Mutations in a nanobody against bacterial ribosomal protein uL22

The target was the bacterial large ribosomal subunit protein uL22.

Target sequence: MEVSATAKYVRMSPQRGRAIARELPGLEINQAMATLAFMPNRAAAEIAKVVKSAAANAEHNYALDRDALRIQSVVVNDGPALRRFRAKSRGRVGMYVKRSGHITVTVEDGMT

Starting nanobody, numbered sequentially along the chain: EVQLVESGGGLVQAGGSLRLSCVASGIIIRNYEMAWYRQPPGNERDWVATIRGDKTAYADSVKGRFTVSRDNAKNTLYLQMNSLEPEDTATYYCWDLPTRIWGQGTLVTVSS

Folding the sequences together gives this model.
Amino acid sequence: MEVSATAKYVRMSPQRGRAIARELPGLEINQAMATLAFMPNRAAAEIAKVVKSAAANAEHNYALDRDALRIQSVVVNDGPALRRFRAKSRGRVGMYVKRSGHITVTVEDGMT
Amino acid sequence: EVQLVESGGGLVQAGGSLRLSCVASGIIIRNYEMAWYRQPPGNERDWVATIRGDKTAYADSVKGRFTVSRDNAKNTLYLQMNSLEPEDTATYYCWDLPTRIWGQGTLVTVSS
């Protein structure tokens, strides 16, 4: 049984999110949450929220045991990027990019 | 080729202590997330503890009683188990995130 959750338009670096996502398949939910908490960055925090949602969906909608859930997959896709301009010192204008991503976490039951 | 060899299991009375060891070869453990799992008789493997860099995390059922550590010079992971209870009876496994290889396990039996 596979259960998913998706968060769209998350303000984070999709590249960093994908690097984190590669480490998560196969981890038990509680271990995955601990691994993400070790990482003090926005992408890890946002992925952790989606992991919680997928686990809650599994428990709430399918009566699965949260402690028996494992990460099957974490997919991070690029979302829209917004270009912003900001005044800098001495009359200069700096450009910066606000990146976003879409996070899908799939959990599964049945590991023994 | 990576090998993980657990040792230190045995029979102990409730309230007692044991220290498990996991000697690694084929990887340098200081560079990786390492974990302990346990499998009680007739049950699924449960996550126990994780260490990554200088950070550690524990399952709620063992927090305050168990301590994970490592000796990088000996390439060895440890699990110090204090205040053992009969529900801690299980085969304990060492595990590393990048290779996802299990050791052979070491049996811990806690009698009342």

All structures and binding effects described here were computed, and none was observed in an experiment.

The first candidate carried Thr56Val in CDR2, and computed binding stayed about level. Threonine only grazed the target's Phe38, as did the similarly shaped valine, so the hydroxyl appeared to contribute little. The starting design remained the template, the best design so far and the basis for the next mutation.

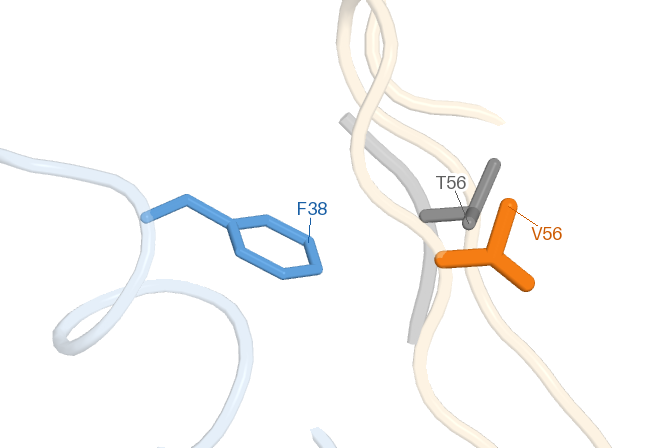
Thr56Val is shown beside target Phe38, with the old side chain in gray, the new one in orange and target residues in blue. Dashes in these pictures mark polar contacts in a single prediction; the text goes by what most predictions agree on, which may be fewer bonds.

With Arg52Ser, also in CDR2, computed binding went down. Arginine had formed a salt bridge with the target's Glu23 while lying against its Phe38. Serine still touched the ring but, being short and neutral, could not replace the charge pair, which was the likely cost. The binder's Glu33 also gained contact with Phe38 and lost a hydrogen bond to target Gln31. The template kept Arg52.

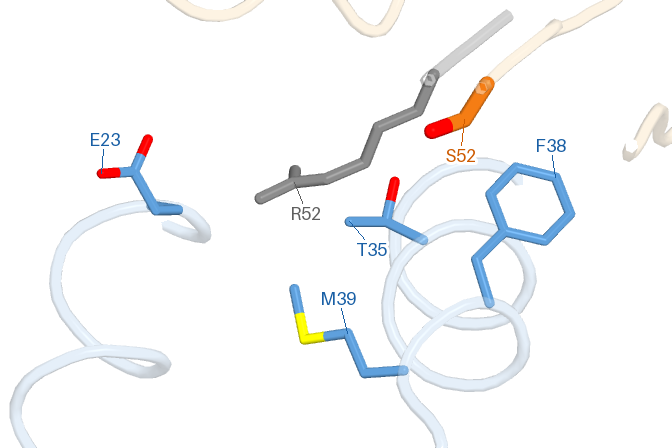
Arg52Ser is shown with target Glu23, Thr35, Phe38 and Met39.

Arg100Ser in CDR3 sent computed binding sharply down. Arginine had hydrogen-bonded to the backbone of target Glu23 and Pro25, where a helix gives way to a loop. Its long side chain and guanidinium group are well suited to reaching exposed carbonyl oxygens, and serine probably fell short of them. No reliable complex was predicted, and the mutation was dropped.

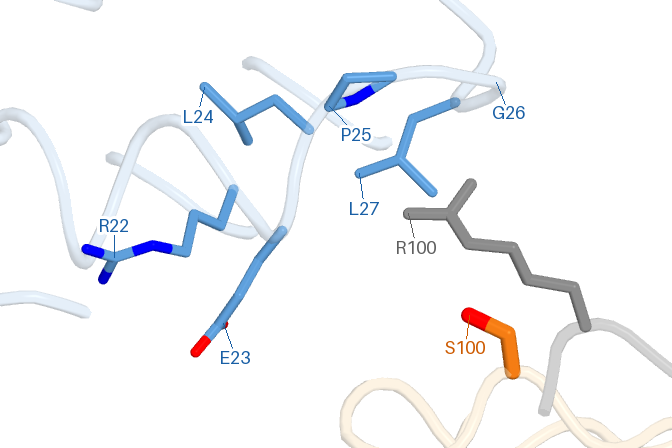
Arg100Ser is shown with the target stretch from Arg22 to Leu27.

Computed binding went down with Ala35Pro, at the end of CDR1. Alanine had only brushed the target's Gln31, and proline pressed against it more fully, but the binder's Arg100 lost its hydrogen bond to the backbone of target Glu23. The bulkier, more rigid residue may have shifted how the nanobody sat. Alanine was retained.

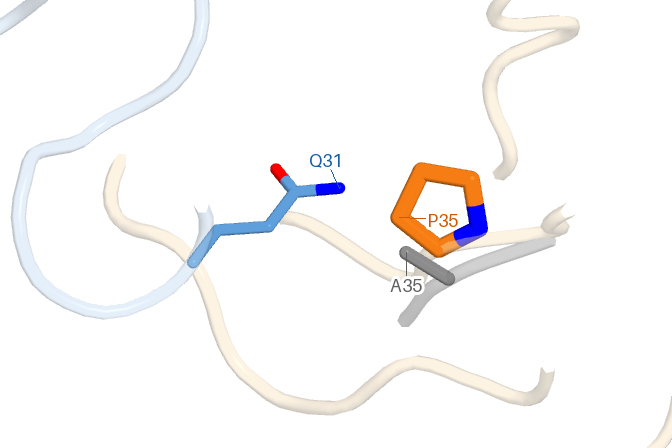
Ala35Pro is shown next to target Gln31.

The CDR2 mutation Lys55Ile brought computed binding down steeply. Lysine had rested on the target's Phe38 and hydrogen-bonded to that residue's backbone. Isoleucine might seem a natural partner for an aromatic ring, but its branched shape may have fitted this part of the loop poorly. With no dependable pose to inspect, the cause stayed uncertain, and the template was unchanged.

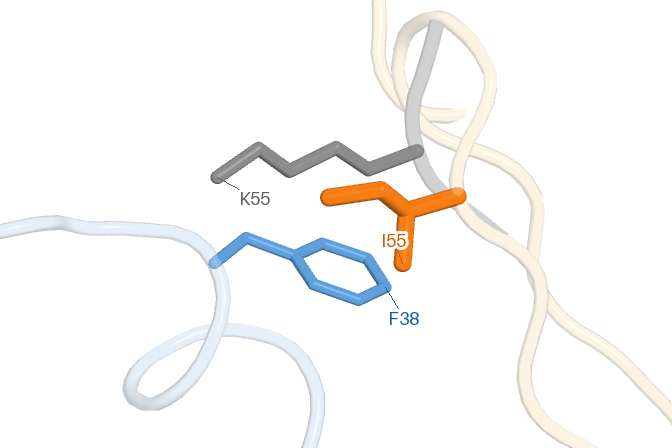
Lys55Ile is shown beside target Phe38.

When Arg100Asn was tried in CDR3, computed binding went far down. Asparagine can donate hydrogen bonds, yet the model found no convincing placement for this nanobody. Together with the serine result, this suggested that polarity alone was insufficient, and that engaging the backbone of target Glu23 and Pro25 took arginine's reach, its charge or both. Arg100 stayed.

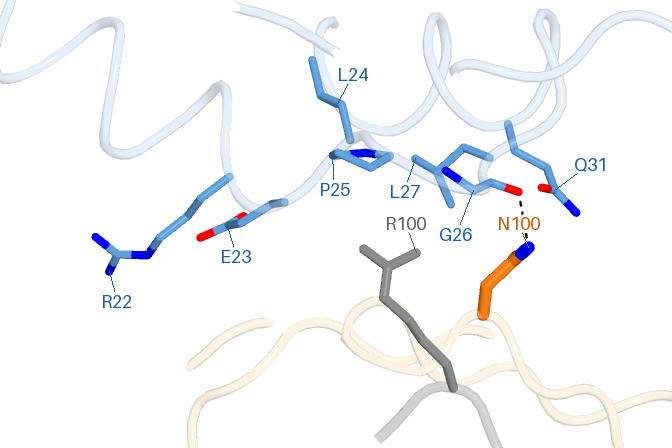
Arg100Asn is shown with target Arg22 through Leu27, along with Gln31.

Pro98Arg, another CDR3 mutation, made computed binding go up. Neither proline nor arginine held a steady contact with the target, so the contacts did not explain the gain. Freeing the loop from proline's constraint could have helped, as could a positive charge facing an acidic patch from a distance, but both ideas were conjecture. This candidate became the template.

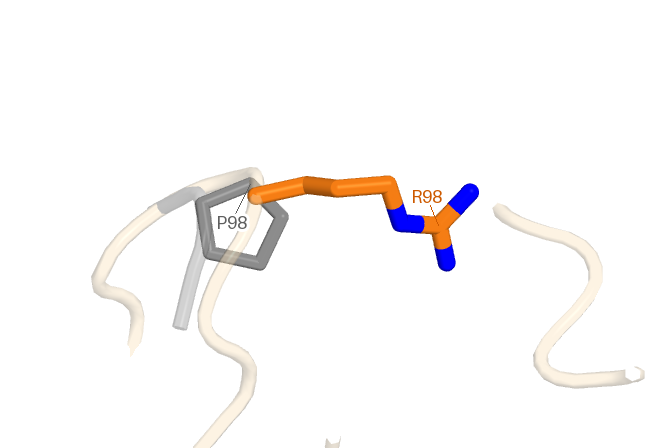
Pro98Arg is shown alone, with no target residue close enough to be drawn.

On the new template, Arg52Pro in CDR2 took computed binding a long way down. Like serine, proline could not supply arginine's salt bridge to target Glu23. It also restricts the backbone and lacks an amide hydrogen, so it may have distorted the loop facing target Phe38. No trustworthy pose emerged, and arginine was kept.

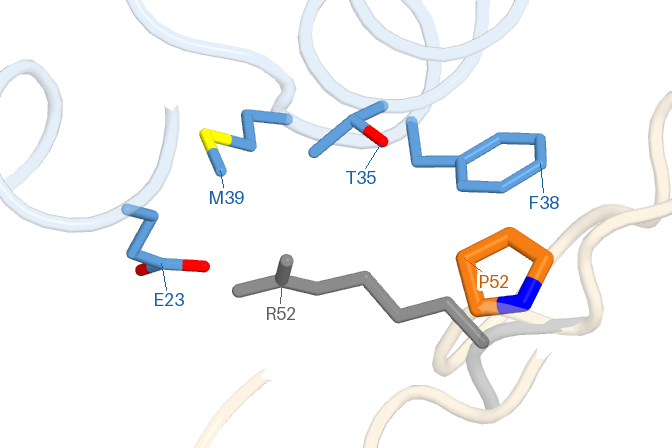
Arg52Pro, laid onto the earlier design's pose, is shown with target Glu23, Thr35, Phe38 and Met39.

Lys55Gly in CDR2 left computed binding roughly unchanged. Glycine gave up lysine's hydrogen bond to the backbone of target Phe38 and kept only a faint touch on that residue. Lysine's contacts therefore seemed dispensable, and the earlier isoleucine result was more plausibly due to what isoleucine introduced than to what it removed. The template retained lysine.

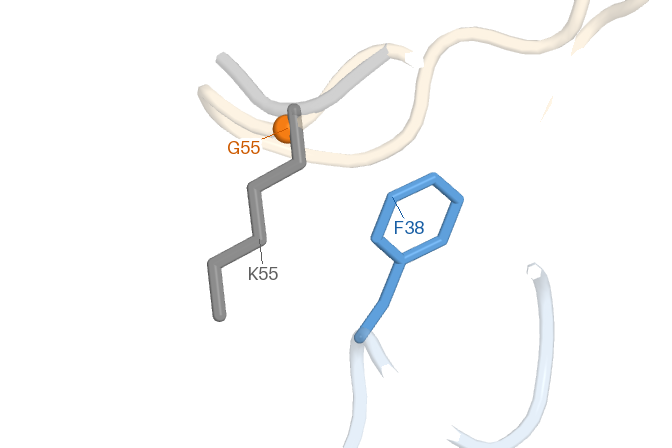
Lys55Gly is shown beside target Phe38.

Computed binding also held steady with Glu33Gln in CDR1. Glutamine hydrogen-bonded to the target's Thr35 and nestled against it just as glutamate had, although the binder's Trp47 lost contact with target Ala34. Since the two side chains have the same length, the negative charge appeared unnecessary for this role. The mutation was not adopted.

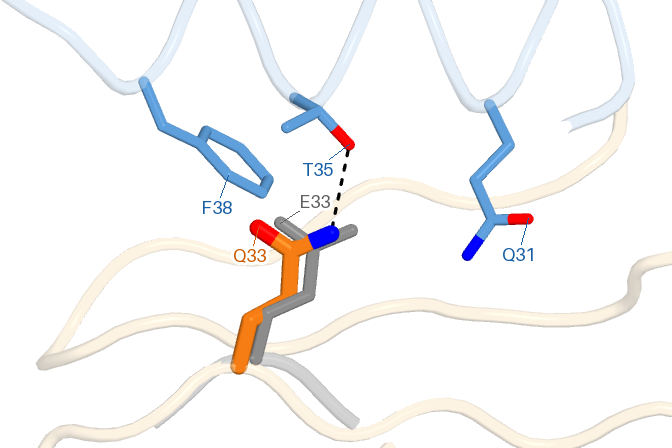
Glu33Gln is shown with target Gln31, Thr35 and Phe38.

For Trp95Glu, at the base of CDR3, computed binding went down. Tryptophan had covered the target's Leu27, a nonpolar loop residue, whereas glutamate made no lasting contact with the target. The binder's Trp47 again came away from target Ala34, but that had been tolerated in the previous candidate, so the lost hydrophobic cover on Leu27 was the likelier cause. Trp95 was preserved.

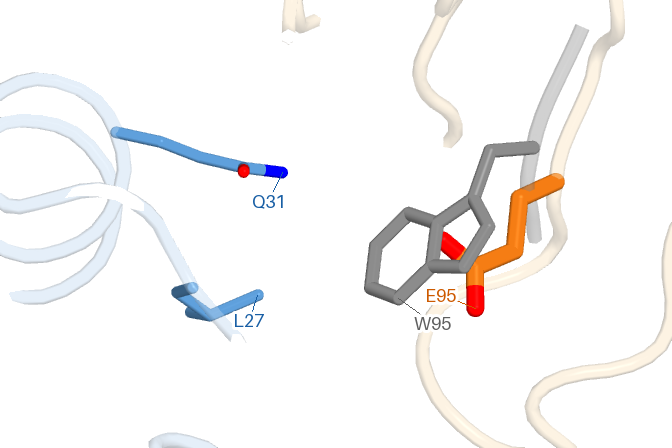
Trp95Glu is shown with target Leu27 and Gln31.

Leu97Tyr in CDR3 drove computed binding down by a wide margin. In this template leucine leaned on target Glu23. Tyrosine kept that contact, added a hydrogen bond to Glu23 and extended to the target's Leu27 and Thr35. However, the binder's Arg52 lost its salt bridge with Glu23, and its Lys55 lost the hydrogen bond to the backbone of target Phe38. The larger ring seemed to have won its contacts by displacing a more valuable charge pair. Leucine stayed in the template.

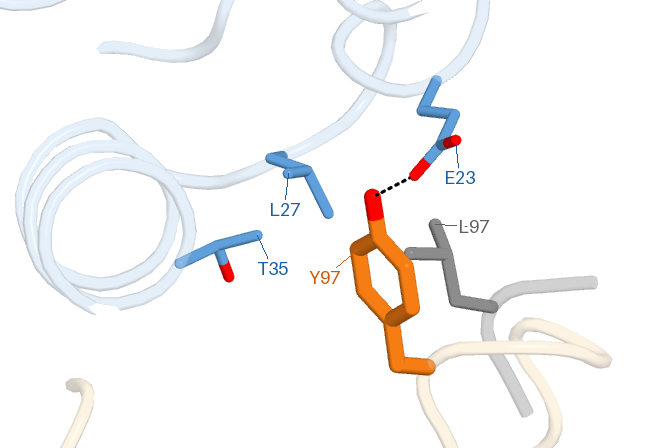
Leu97Tyr is shown with target Glu23, Leu27 and Thr35.

With Ala35Leu in CDR1, computed binding went down heavily. Alanine had sat just within reach of target Gln31, and the leucine version could not be placed on the target with confidence. Both larger residues tried here had fared worse, which suggested there was little spare room. The mutation was set aside.

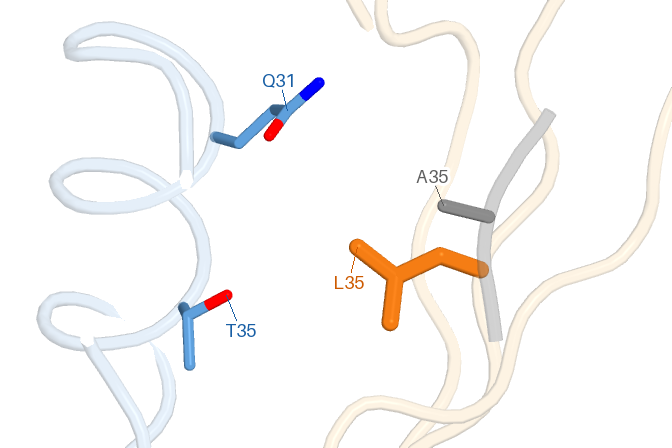
Ala35Leu is shown with target Gln31 and Thr35.

Computed binding went up with Thr50Ser in CDR2. Threonine had hydrogen-bonded to target Gln31 and packed against target Phe38, and serine kept only the Phe38 contact. Meanwhile the binder's Glu33 settled against Phe38, and its Leu97 against target Leu27. Removing a methyl group may have let the surfaces fit more closely, enough to outweigh the lost hydrogen bond. This candidate, carrying both Pro98Arg and Thr50Ser, became the template.

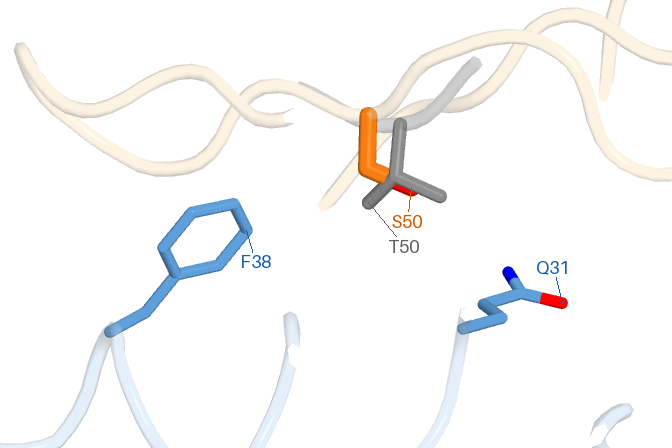
Thr50Ser is shown with target Gln31 and Phe38.

Thr56Ala in CDR2 made no appreciable difference to computed binding. Alanine skimmed target Phe38 as threonine and valine had, reinforcing the view that this position was peripheral. The binder's Glu33 no longer sat close to the like-charged target Glu23, but that brought no evident benefit. The template stood.

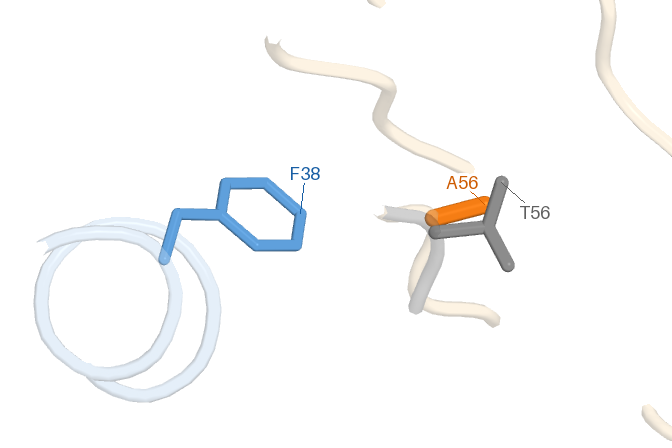
Thr56Ala is shown beside target Phe38.

Ser50Ala in CDR2 pushed computed binding far down. Alanine still touched target Phe38, but the contacts around target Gln31 were rearranged. The binder's framework residue Tyr37 lost both its hydrogen bond and its packing there, while the binder's Glu33 and Trp47 formed hydrogen bonds to Gln31 and its Trp95 moved against it. Glu33 also drew away from target Glu23. Although serine had shown no direct hydrogen bond to the target, its hydroxyl may have helped organize this polar cluster, and the replacement contacts apparently did not compensate. Serine was kept.

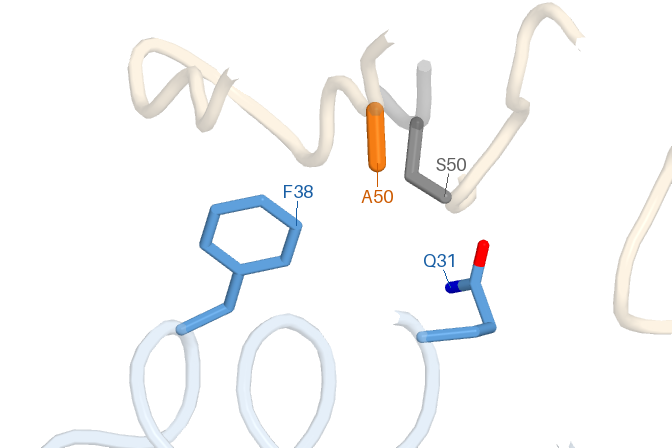
Ser50Ala is shown with target Gln31 and Phe38.

Glu33Asp in CDR1 caused computed binding to go down sharply. Glutamate had hydrogen-bonded to target Thr35 and packed on both Thr35 and Phe38, despite lying near the negative charge of target Glu23. Aspartate, with the same charge and one less methylene, gave no credible pose. Because glutamine had been tolerated on an earlier template, reach seemed to matter more here than charge. The mutation was not carried forward.

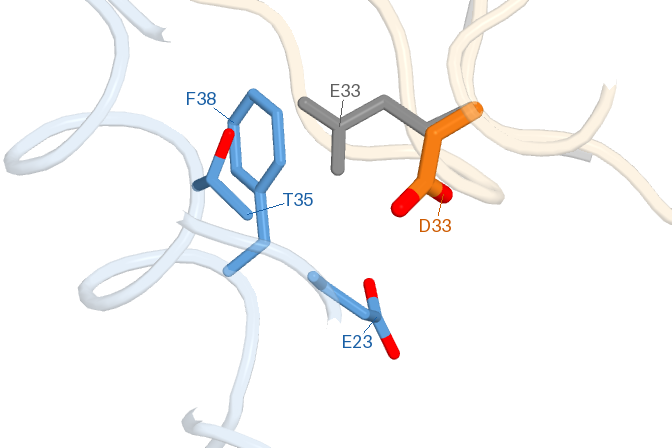
Glu33Asp, laid onto the earlier design's pose, is shown with target Glu23, Thr35 and Phe38.

The best design overall combined Thr50Ser and Pro98Arg. Its computed binding was far above that of the starting nanobody, and its interface was predicted with confidence.

Final nanobody sequence: EVQLVESGGGLVQAGGSLRLSCVASGIIIRNYEMAWYRQPPGNERDWVASIRGDKTAYADSVKGRFTVSRDNAKNTLYLQMNSLEPEDTATYYCWDLRTRIWGQGTLVTVSS

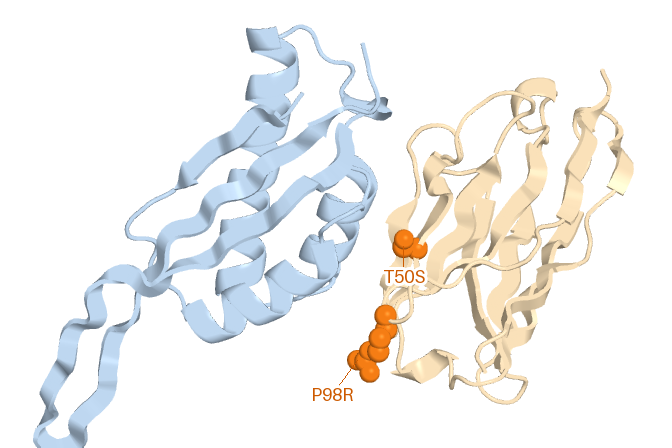
The whole final complex is shown with the target in pale blue, the binder in pale orange and the Ser50 and Arg98 side chains as orange spheres.

Against this target, the predictions favored long, positive side chains around Glu23, with binder Arg52 pairing with its carboxylate and binder Arg100 bonding to its backbone and that of Pro25. They favored nonpolar cover for target Leu27, supplied by binder Trp95 and Leu97. Target Phe38 was surrounded by binder residues 33, 50, 52, 55 and 57, where position 50 did best with serine's small hydroxyl-bearing side chain, and position 33 with a polar one long enough to reach target Thr35. In the binder's framework, Tyr37 hydrogen-bonded to target Gln31, and Trp47 lay across target Asn30, Gln31 and Ala34 with a backbone hydrogen bond to Glu28, though neither binder residue was varied. Arginine was preferred to proline at binder position 98 for reasons the contacts left open, while position 56 accepted both substitutions tried.

The predictions argued against replacing the binder's Arg52 or Arg100 with short side chains, enlarging Ala35, shortening Glu33 or removing the hydroxyl at position 50. They also disfavored isoleucine at 55, glutamate at 95 and tyrosine at 97. Added contacts were a poor guide when they came at the expense of the salt bridge to target Glu23 or of the binder Tyr37 hold on target Gln31.